Engineer: The target is aminopeptidase N from Gammaproteobacteria, possibly just one domain of it. The site spans helices and their neighboring loops.

Target sequence: MAERKDKRKVIGEPMTDEQIKLFLDLPPEEGENADFHVLIRAYRALRVEDFERFLAFFIEQDGDLRARDDKGRTLIEVMRGHGKNDDYIAVLEQAGG

Starting minibinder: SMREMVERAIELAEKNEDEFVKRLMEGEILRSLADEVVQELRNRFDPPVPAFFTIAYYKASRENVSEETKREVARIFLELLKEFLQ

Modelled complex:
Amino acid sequence: MAERKDKRKVIGEPMTDEQIKLFLDLPPEEGENADFHVLIRAYRALRVEDFERFLAFFIEQDGDLRARDDKGRTLIEVMRGHGKNDDYIAVLEQAGG
Amino acid sequence: SMREMVERAIELAEKNEDEFVKRLMEGEILRSLADEVVQELRNRFDPPVPAFFTIAYYKASRENVSEETKREVARIFLELLKEFLQ
Repeated sequence: MAERKDKRKVIGEPMTDEQIKLFLDLPPEEGENADFHVLIRAYRALRVEDFERFLAFFIEQDGDLRARDDKGRTLIEVMRGHGKNDDYIAVLEQAGG
Repeated sequence: SMREMVERAIELAEKNEDEFVKRLMEGEILRSLADEVVQELRNRFDPPVPAFFTIAYYKASRENVSEETKREVARIFLELLKEFLQ
């Protein structure tokens, strides 16, 4: 099967570990679970390869992969509602989420 | 719709740049976009647009970054939104 060629516009340098680690420090909104907040922010912003790197750092600092939002949903429960994200779900499941 | 959400963000930026800059630096613009729009912005640019601007505004909140620099970053984001609609 031929792979689809991506036409991506380069707007800067590739992401470093230090940049990915900045997601760990993103402040939550009032009343929001801090671990859930950084998980959802990383999921929405990072490509799956960098999301996997983020999860490794998150686990290393004892982050709660099963943190819940204000509706009682974990990140994987939220992701299942989005569709077209099987690789993100797989990475999160492999990490223990 | 996806197009309408992006058009509203562009209208805010053109009508009230200071408010657009404020909401962008607070992360509100990116959070208000539907996941489908965010996924497209993530996939079409390298580095991904949501990651790039999340990092930019996080650093701006921790460092003494001029208002001029914040406006420049916001204008780059605005141009990327306009390109997204093309």

Analyst: The structures and binding outcomes are all predictions, with no measurements behind them. Each design is compared with the current lead, initially the starting minibinder.

Engineer: What do R42F, Y58F and K59T do together?

Analyst: The design is predicted to bind far more weakly, with no reliable placement on the target. In helix 3, R42 hydrogen-bonds to the target's Y88 and Y43 backbone, which a phenylalanine side chain cannot do. That may explain the drop, though both helix 4 mutations, near target L22, could contribute.

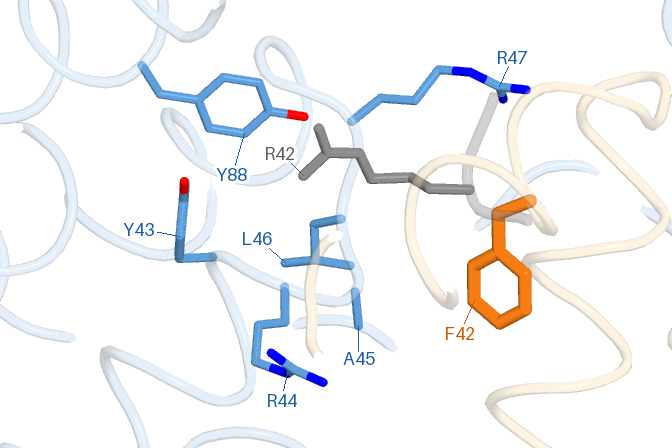
R42F overlaid on the earlier pose near target Y43 and Y88, with the old side chain gray, the new one orange and target residues blue. Only one of the repeated predictions is pictured each time, with dashes for its possible hydrogen bonds; the discussion ignores those that don't recur across predictions.

Engineer: And F45I, P47E and Y57R?

Analyst: Predicted binding is much weaker, and the complex becomes uncertain. The binder's loop rests F45 against target K9 and I11, and P47 against target I11 and G12, while Y57 has no lasting contact. Reshaping that loop and removing its rigid proline may spoil the fit.

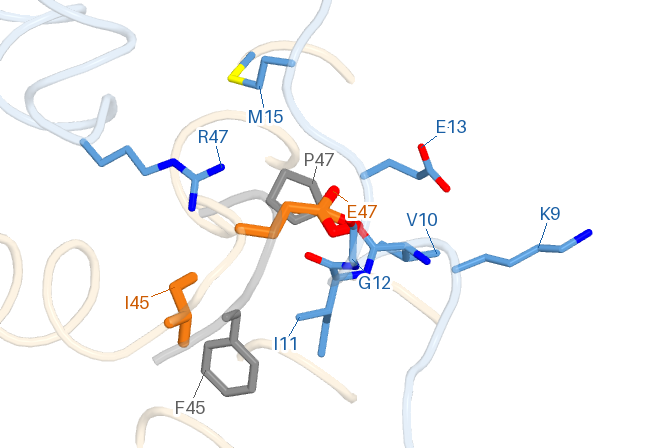
P47E and F45I beside target K9, I11 and G12.

Engineer: What about R31S?

Analyst: It is predicted to bind about as tightly, so the lead stays. Serine gives up helix 3's salt bridge to target E29 and only grazes target R44, suggesting that the bridge is dispensable here.

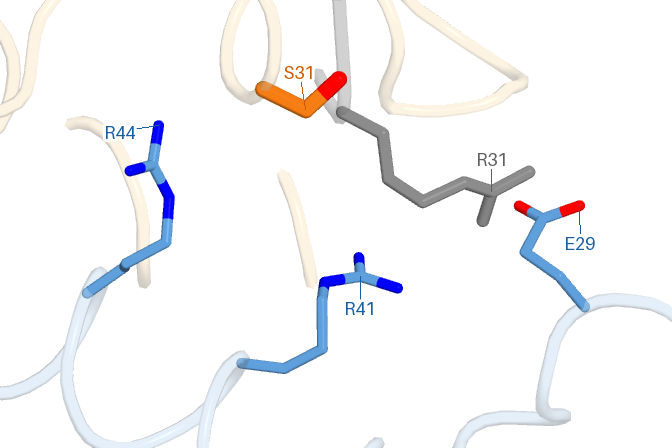
R31S with target E29, R41 and R44.

Engineer: How does S32K fare?

Analyst: This design is predicted to bind far more tightly and becomes the current lead. Neither residue contacts the target steadily, but the binder shifts. Its D35 switches salt bridges from target R44 to target R41, while packing against the former. Target R44 also gains a salt bridge with binder E36 and loses hydrogen bonds to the binder's L30 and L33 backbone. The benefit appears indirect, perhaps through better charge pairing along helix 3.

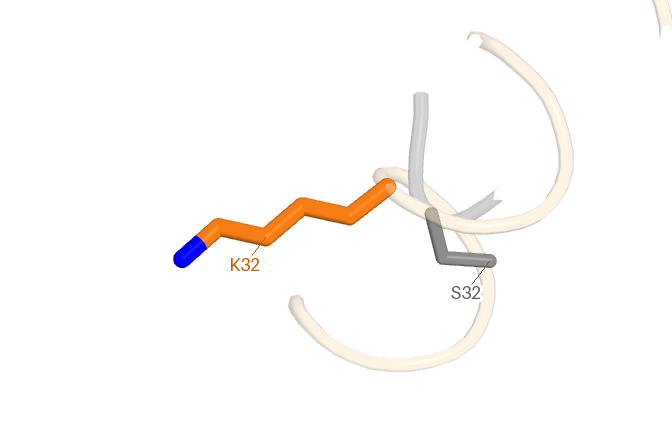
S32K, with no target residue close enough to draw.

Engineer: With K32 in place, what does Q39N do?

Analyst: It is predicted to bind more weakly. From helix 3, glutamine hydrogen-bonds to target Y43, R44 and H82. Asparagine retains only packing against target R44, probably because its shorter side chain leaves the amide out of reach.

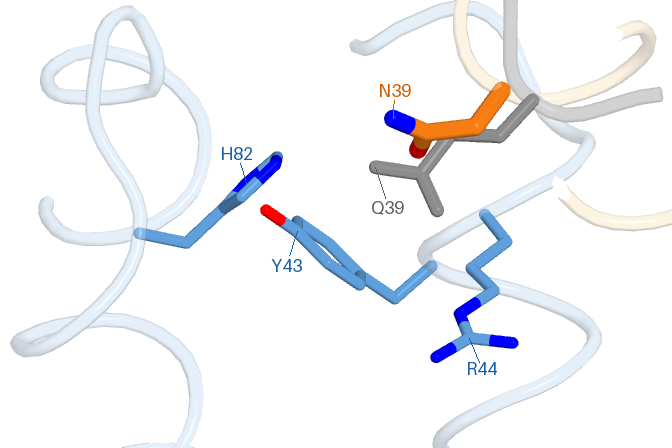
Q39N beside target Y43, R44 and H82.

Engineer: What happens with R42M and A51W?

Analyst: Expected binding falls sharply, and no dependable pose emerges. Methionine cannot reproduce arginine's hydrogen bonds, and tryptophan may be too bulky where helix 4's A51 meets target M15 and F23. Either mutation could be responsible.

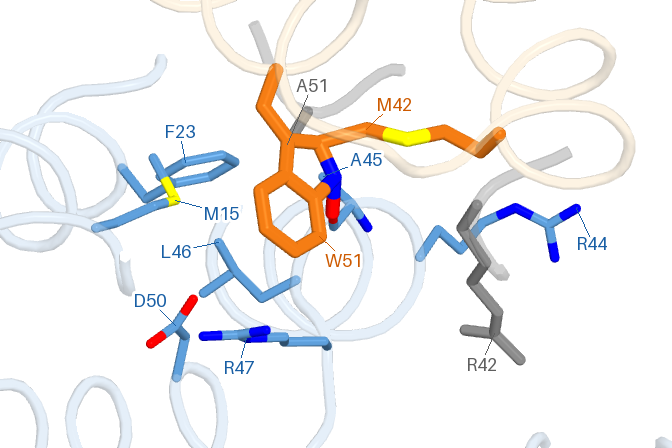
R42M and A51W with target M15, F23 and L46.

Engineer: How about N43W, D46N and Y58A?

Analyst: That design is predicted to bind more weakly. In the loop, position 43 only brushes the target either way, while neutral N46 loses aspartate's salt bridge to target R47. Alanine strips away Y58's packing against target H37 and R41 and its hydrogen bond to the latter. Both losses plausibly matter.

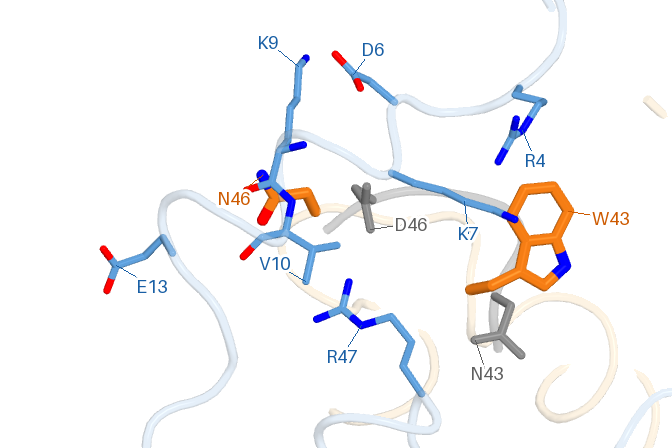
D46N and N43W near target K9, V10 and R47.

Engineer: And R42M paired with A51V?

Analyst: Binding is predicted to be far weaker, without a trustworthy pose. Losing R42's hydrogen bonds is a recurring suspect, but even valine might crowd alanine's place against target M15 and F23.

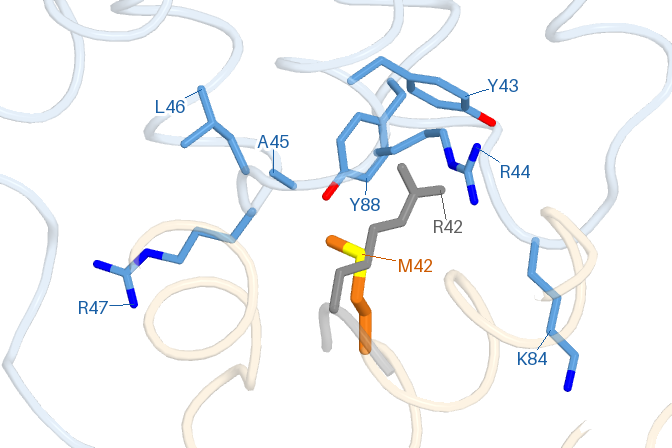
R42M beside target Y43, L46 and Y88.

Engineer: What comes of D35Y, Y58D and R62M?

Analyst: The design is predicted to bind much more weakly, and its placement is unresolved. In the current lead, D35 and Y58 both engage target R41, while R62 hydrogen-bonds to the backbone of target P27. These mutations disturb helices 3 and 4 at once, so their effects cannot be separated.

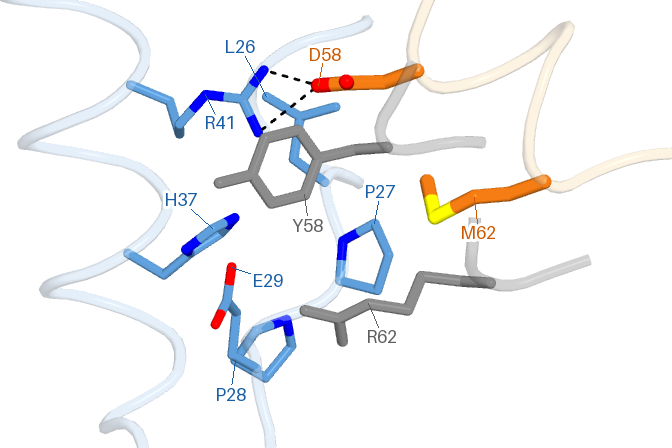
Y58D and R62M with target P27, H37 and R41.

Engineer: What does Y58E do alone?

Analyst: Predicted binding is essentially unchanged, and the lead keeps tyrosine. Glutamate forms a salt bridge with target R41 and lies against target L26 and P27. That may offset losing the aromatic packing and binder R62's hydrogen bond.

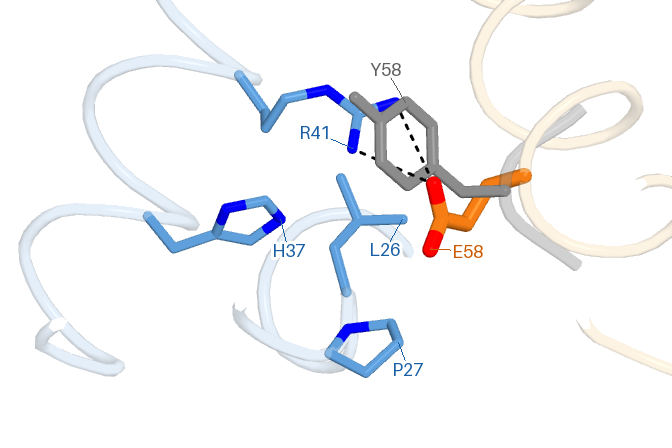
Y58E among target L26, P27, H37 and R41.

Engineer: And R31H?

Analyst: It is predicted to bind far more weakly, with no convincing complex. R31 pairs with target E29, yet serine gave up that bridge harmlessly in the starting design. Either histidine itself or the shift accompanying K32 may matter, but the contacts don't settle it.

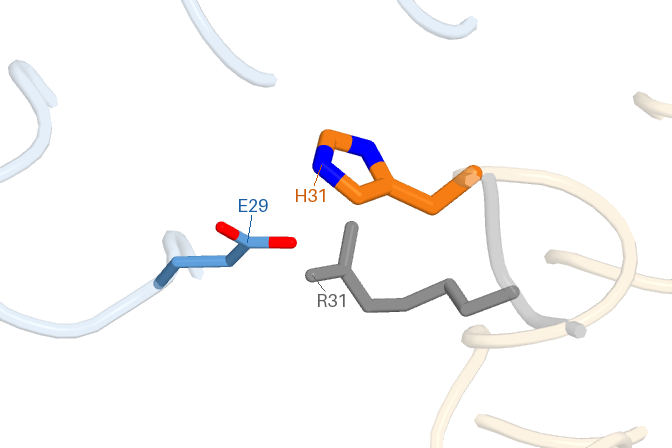
R31H overlaid on the earlier pose beside target E29.

Engineer: How does R62W compare?

Analyst: Much weaker binding is predicted, and the pose is uncertain. At the end of helix 4, arginine lies against target P27 and hydrogen-bonds to its backbone. A broad, rigid ring may fit that loop poorly.

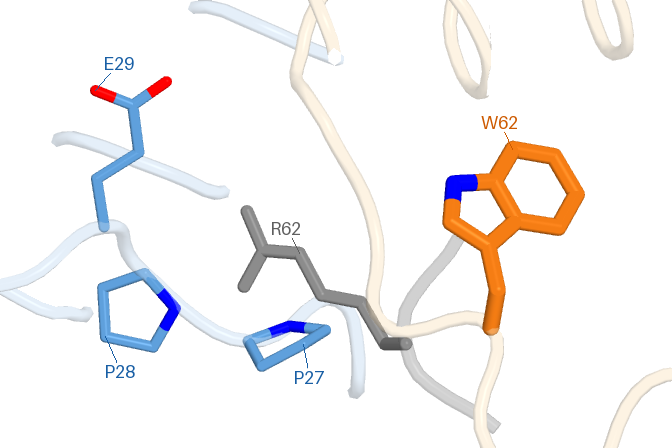
R62W near target P27, P28 and E29.

Engineer: What about F45M with Y58W?

Analyst: This design is predicted to bind more tightly and becomes the current lead. Loop position 45 has no persistent contact before or after. Tryptophan keeps the packing against target H37 and R41 and extends it to target E29, though tyrosine's hydrogen bond goes. The larger ring may help, but neither mutation is tested alone.

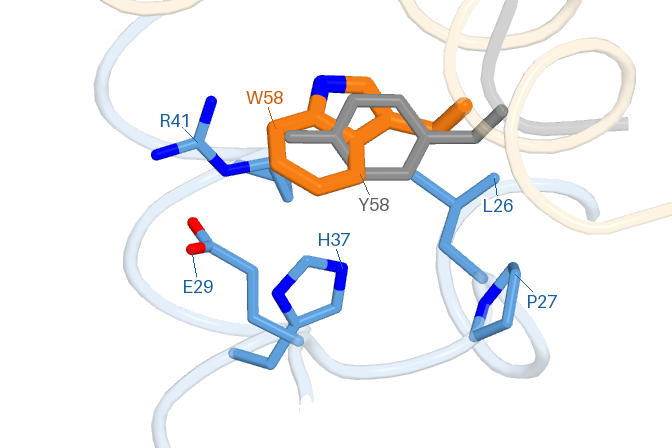
Y58W with target E29, H37 and R41.

Engineer: From that lead, what do A51E, W58S and E79K do?

Analyst: They are predicted to weaken binding greatly. E51 puts a charge against the target's hydrophobic M15, F23 and L46, close to its negatively charged D50. Serine loses the ring's packing, and position 79 in helix 5 has no stable contact either way. The misplaced charge and lost ring are the likely costs.

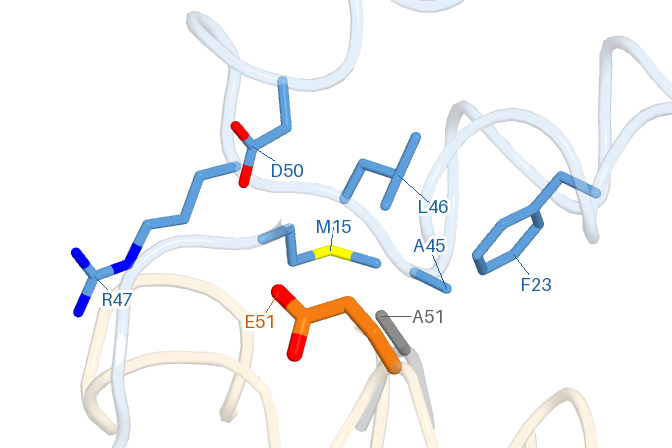
A51E among target M15, F23, L46 and D50.

Engineer: And Q39M, P48K and W58Q?

Analyst: The combination is predicted to bind more weakly. Methionine loses Q39's hydrogen bonds, as asparagine did. New ones form from the loop's K48 to the target's E13 backbone and from Q58 to target H37, but apparently do not compensate.

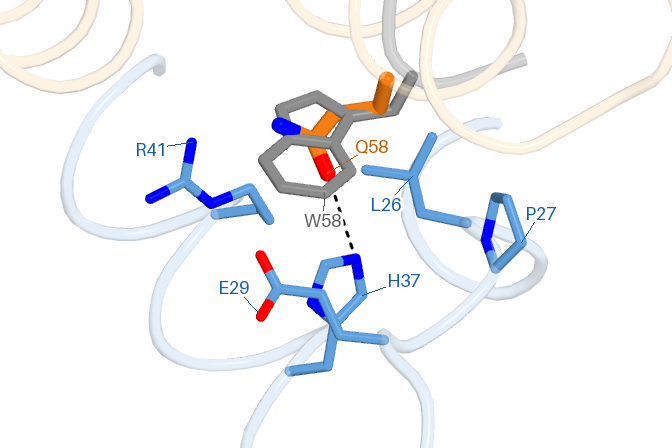
W58Q beside target L26, H37 and R41.

Engineer: What follows from R42W and D46L?

Analyst: Modelled binding is far weaker, with no settled arrangement. Tryptophan is unlikely to reproduce R42's hydrogen bonds to target Y43 and Y88, while leucine alters a loop position lying against target I11 and G12. R42 again looks important, though it never changes alone.

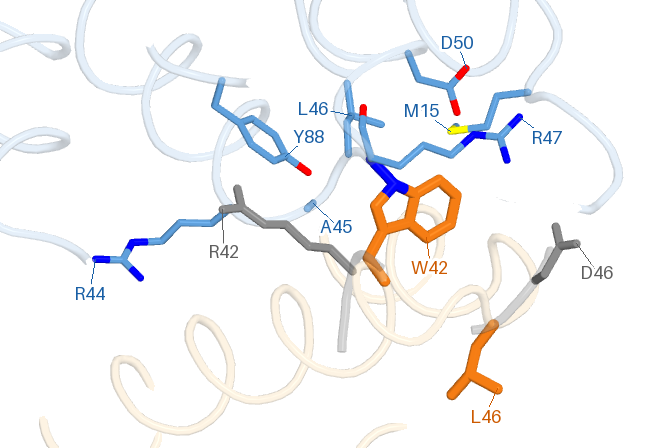
R42W and D46L with target L46, R47 and Y88.

Engineer: How about W58Y, S61R and E63L?

Analyst: The design is predicted to bind more tightly and takes the lead. Tyrosine regains its hydrogen bond to target R41 while keeping tryptophan's packing partners. Positions 61 and 63 had no steady contacts, but now R61 in helix 4 forms a salt bridge with target E29, and L63 just beyond it rests on target P27. This wider coverage may explain the gain, though no mutation can be credited individually.

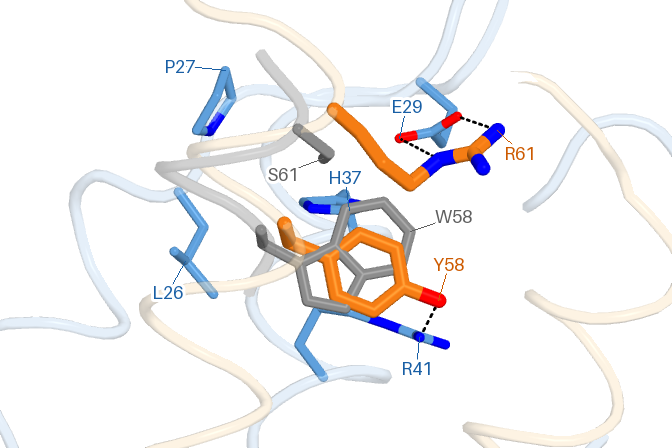
W58Y and S61R near target E29, H37 and R41.

Engineer: Which design is best overall?

Analyst: That one, which is predicted to bind far more tightly than the start and has a confidently modelled interface. It carries S32K, F45M, S61R and E63L, with position 58 back to tyrosine.

Final sequence: SMREMVERAIELAEKNEDEFVKRLMEGEILRKLADEVVQELRNRMDPPVPAFFTIAYYKARRLNVSEETKREVARIFLELLKEFLQ

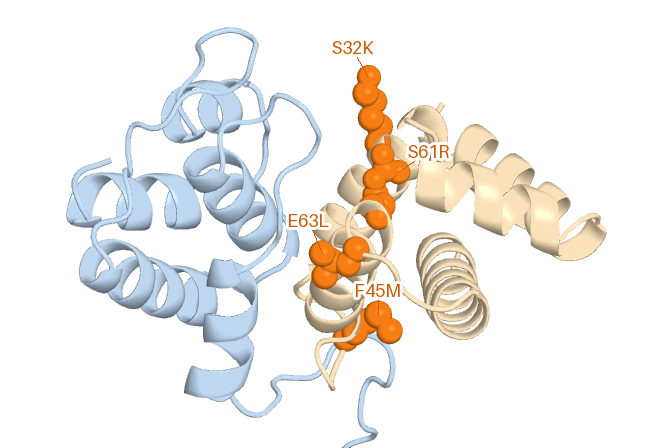
The final complex, with the target pale blue, the binder pale orange and side chains that differ from the start as orange spheres.

Engineer: What does this target want from a binder?

Analyst: The predictions favor a polar helix 3, with acidic D35 and E36 facing target R41 and R44, and long hydrogen-bonding Q39 and R42 reaching target Y43, H82 and Y88. K32 seems to support that arrangement indirectly.

On helix 4, they favor small, nonpolar A51 against target M15 and F23, and a residue at 58 that engages target R41, either an aromatic ring or glutamate. R61, R62 and L63 cover the target's loop from P27 to E29.

The predictions argue against shortening Q39, histidine at 31 and tryptophan at 62. Less directly, since the mutations come in combinations, they also disfavor replacing R42 or D46, adding bulk or charge at 51, and leaving a small side chain at 58.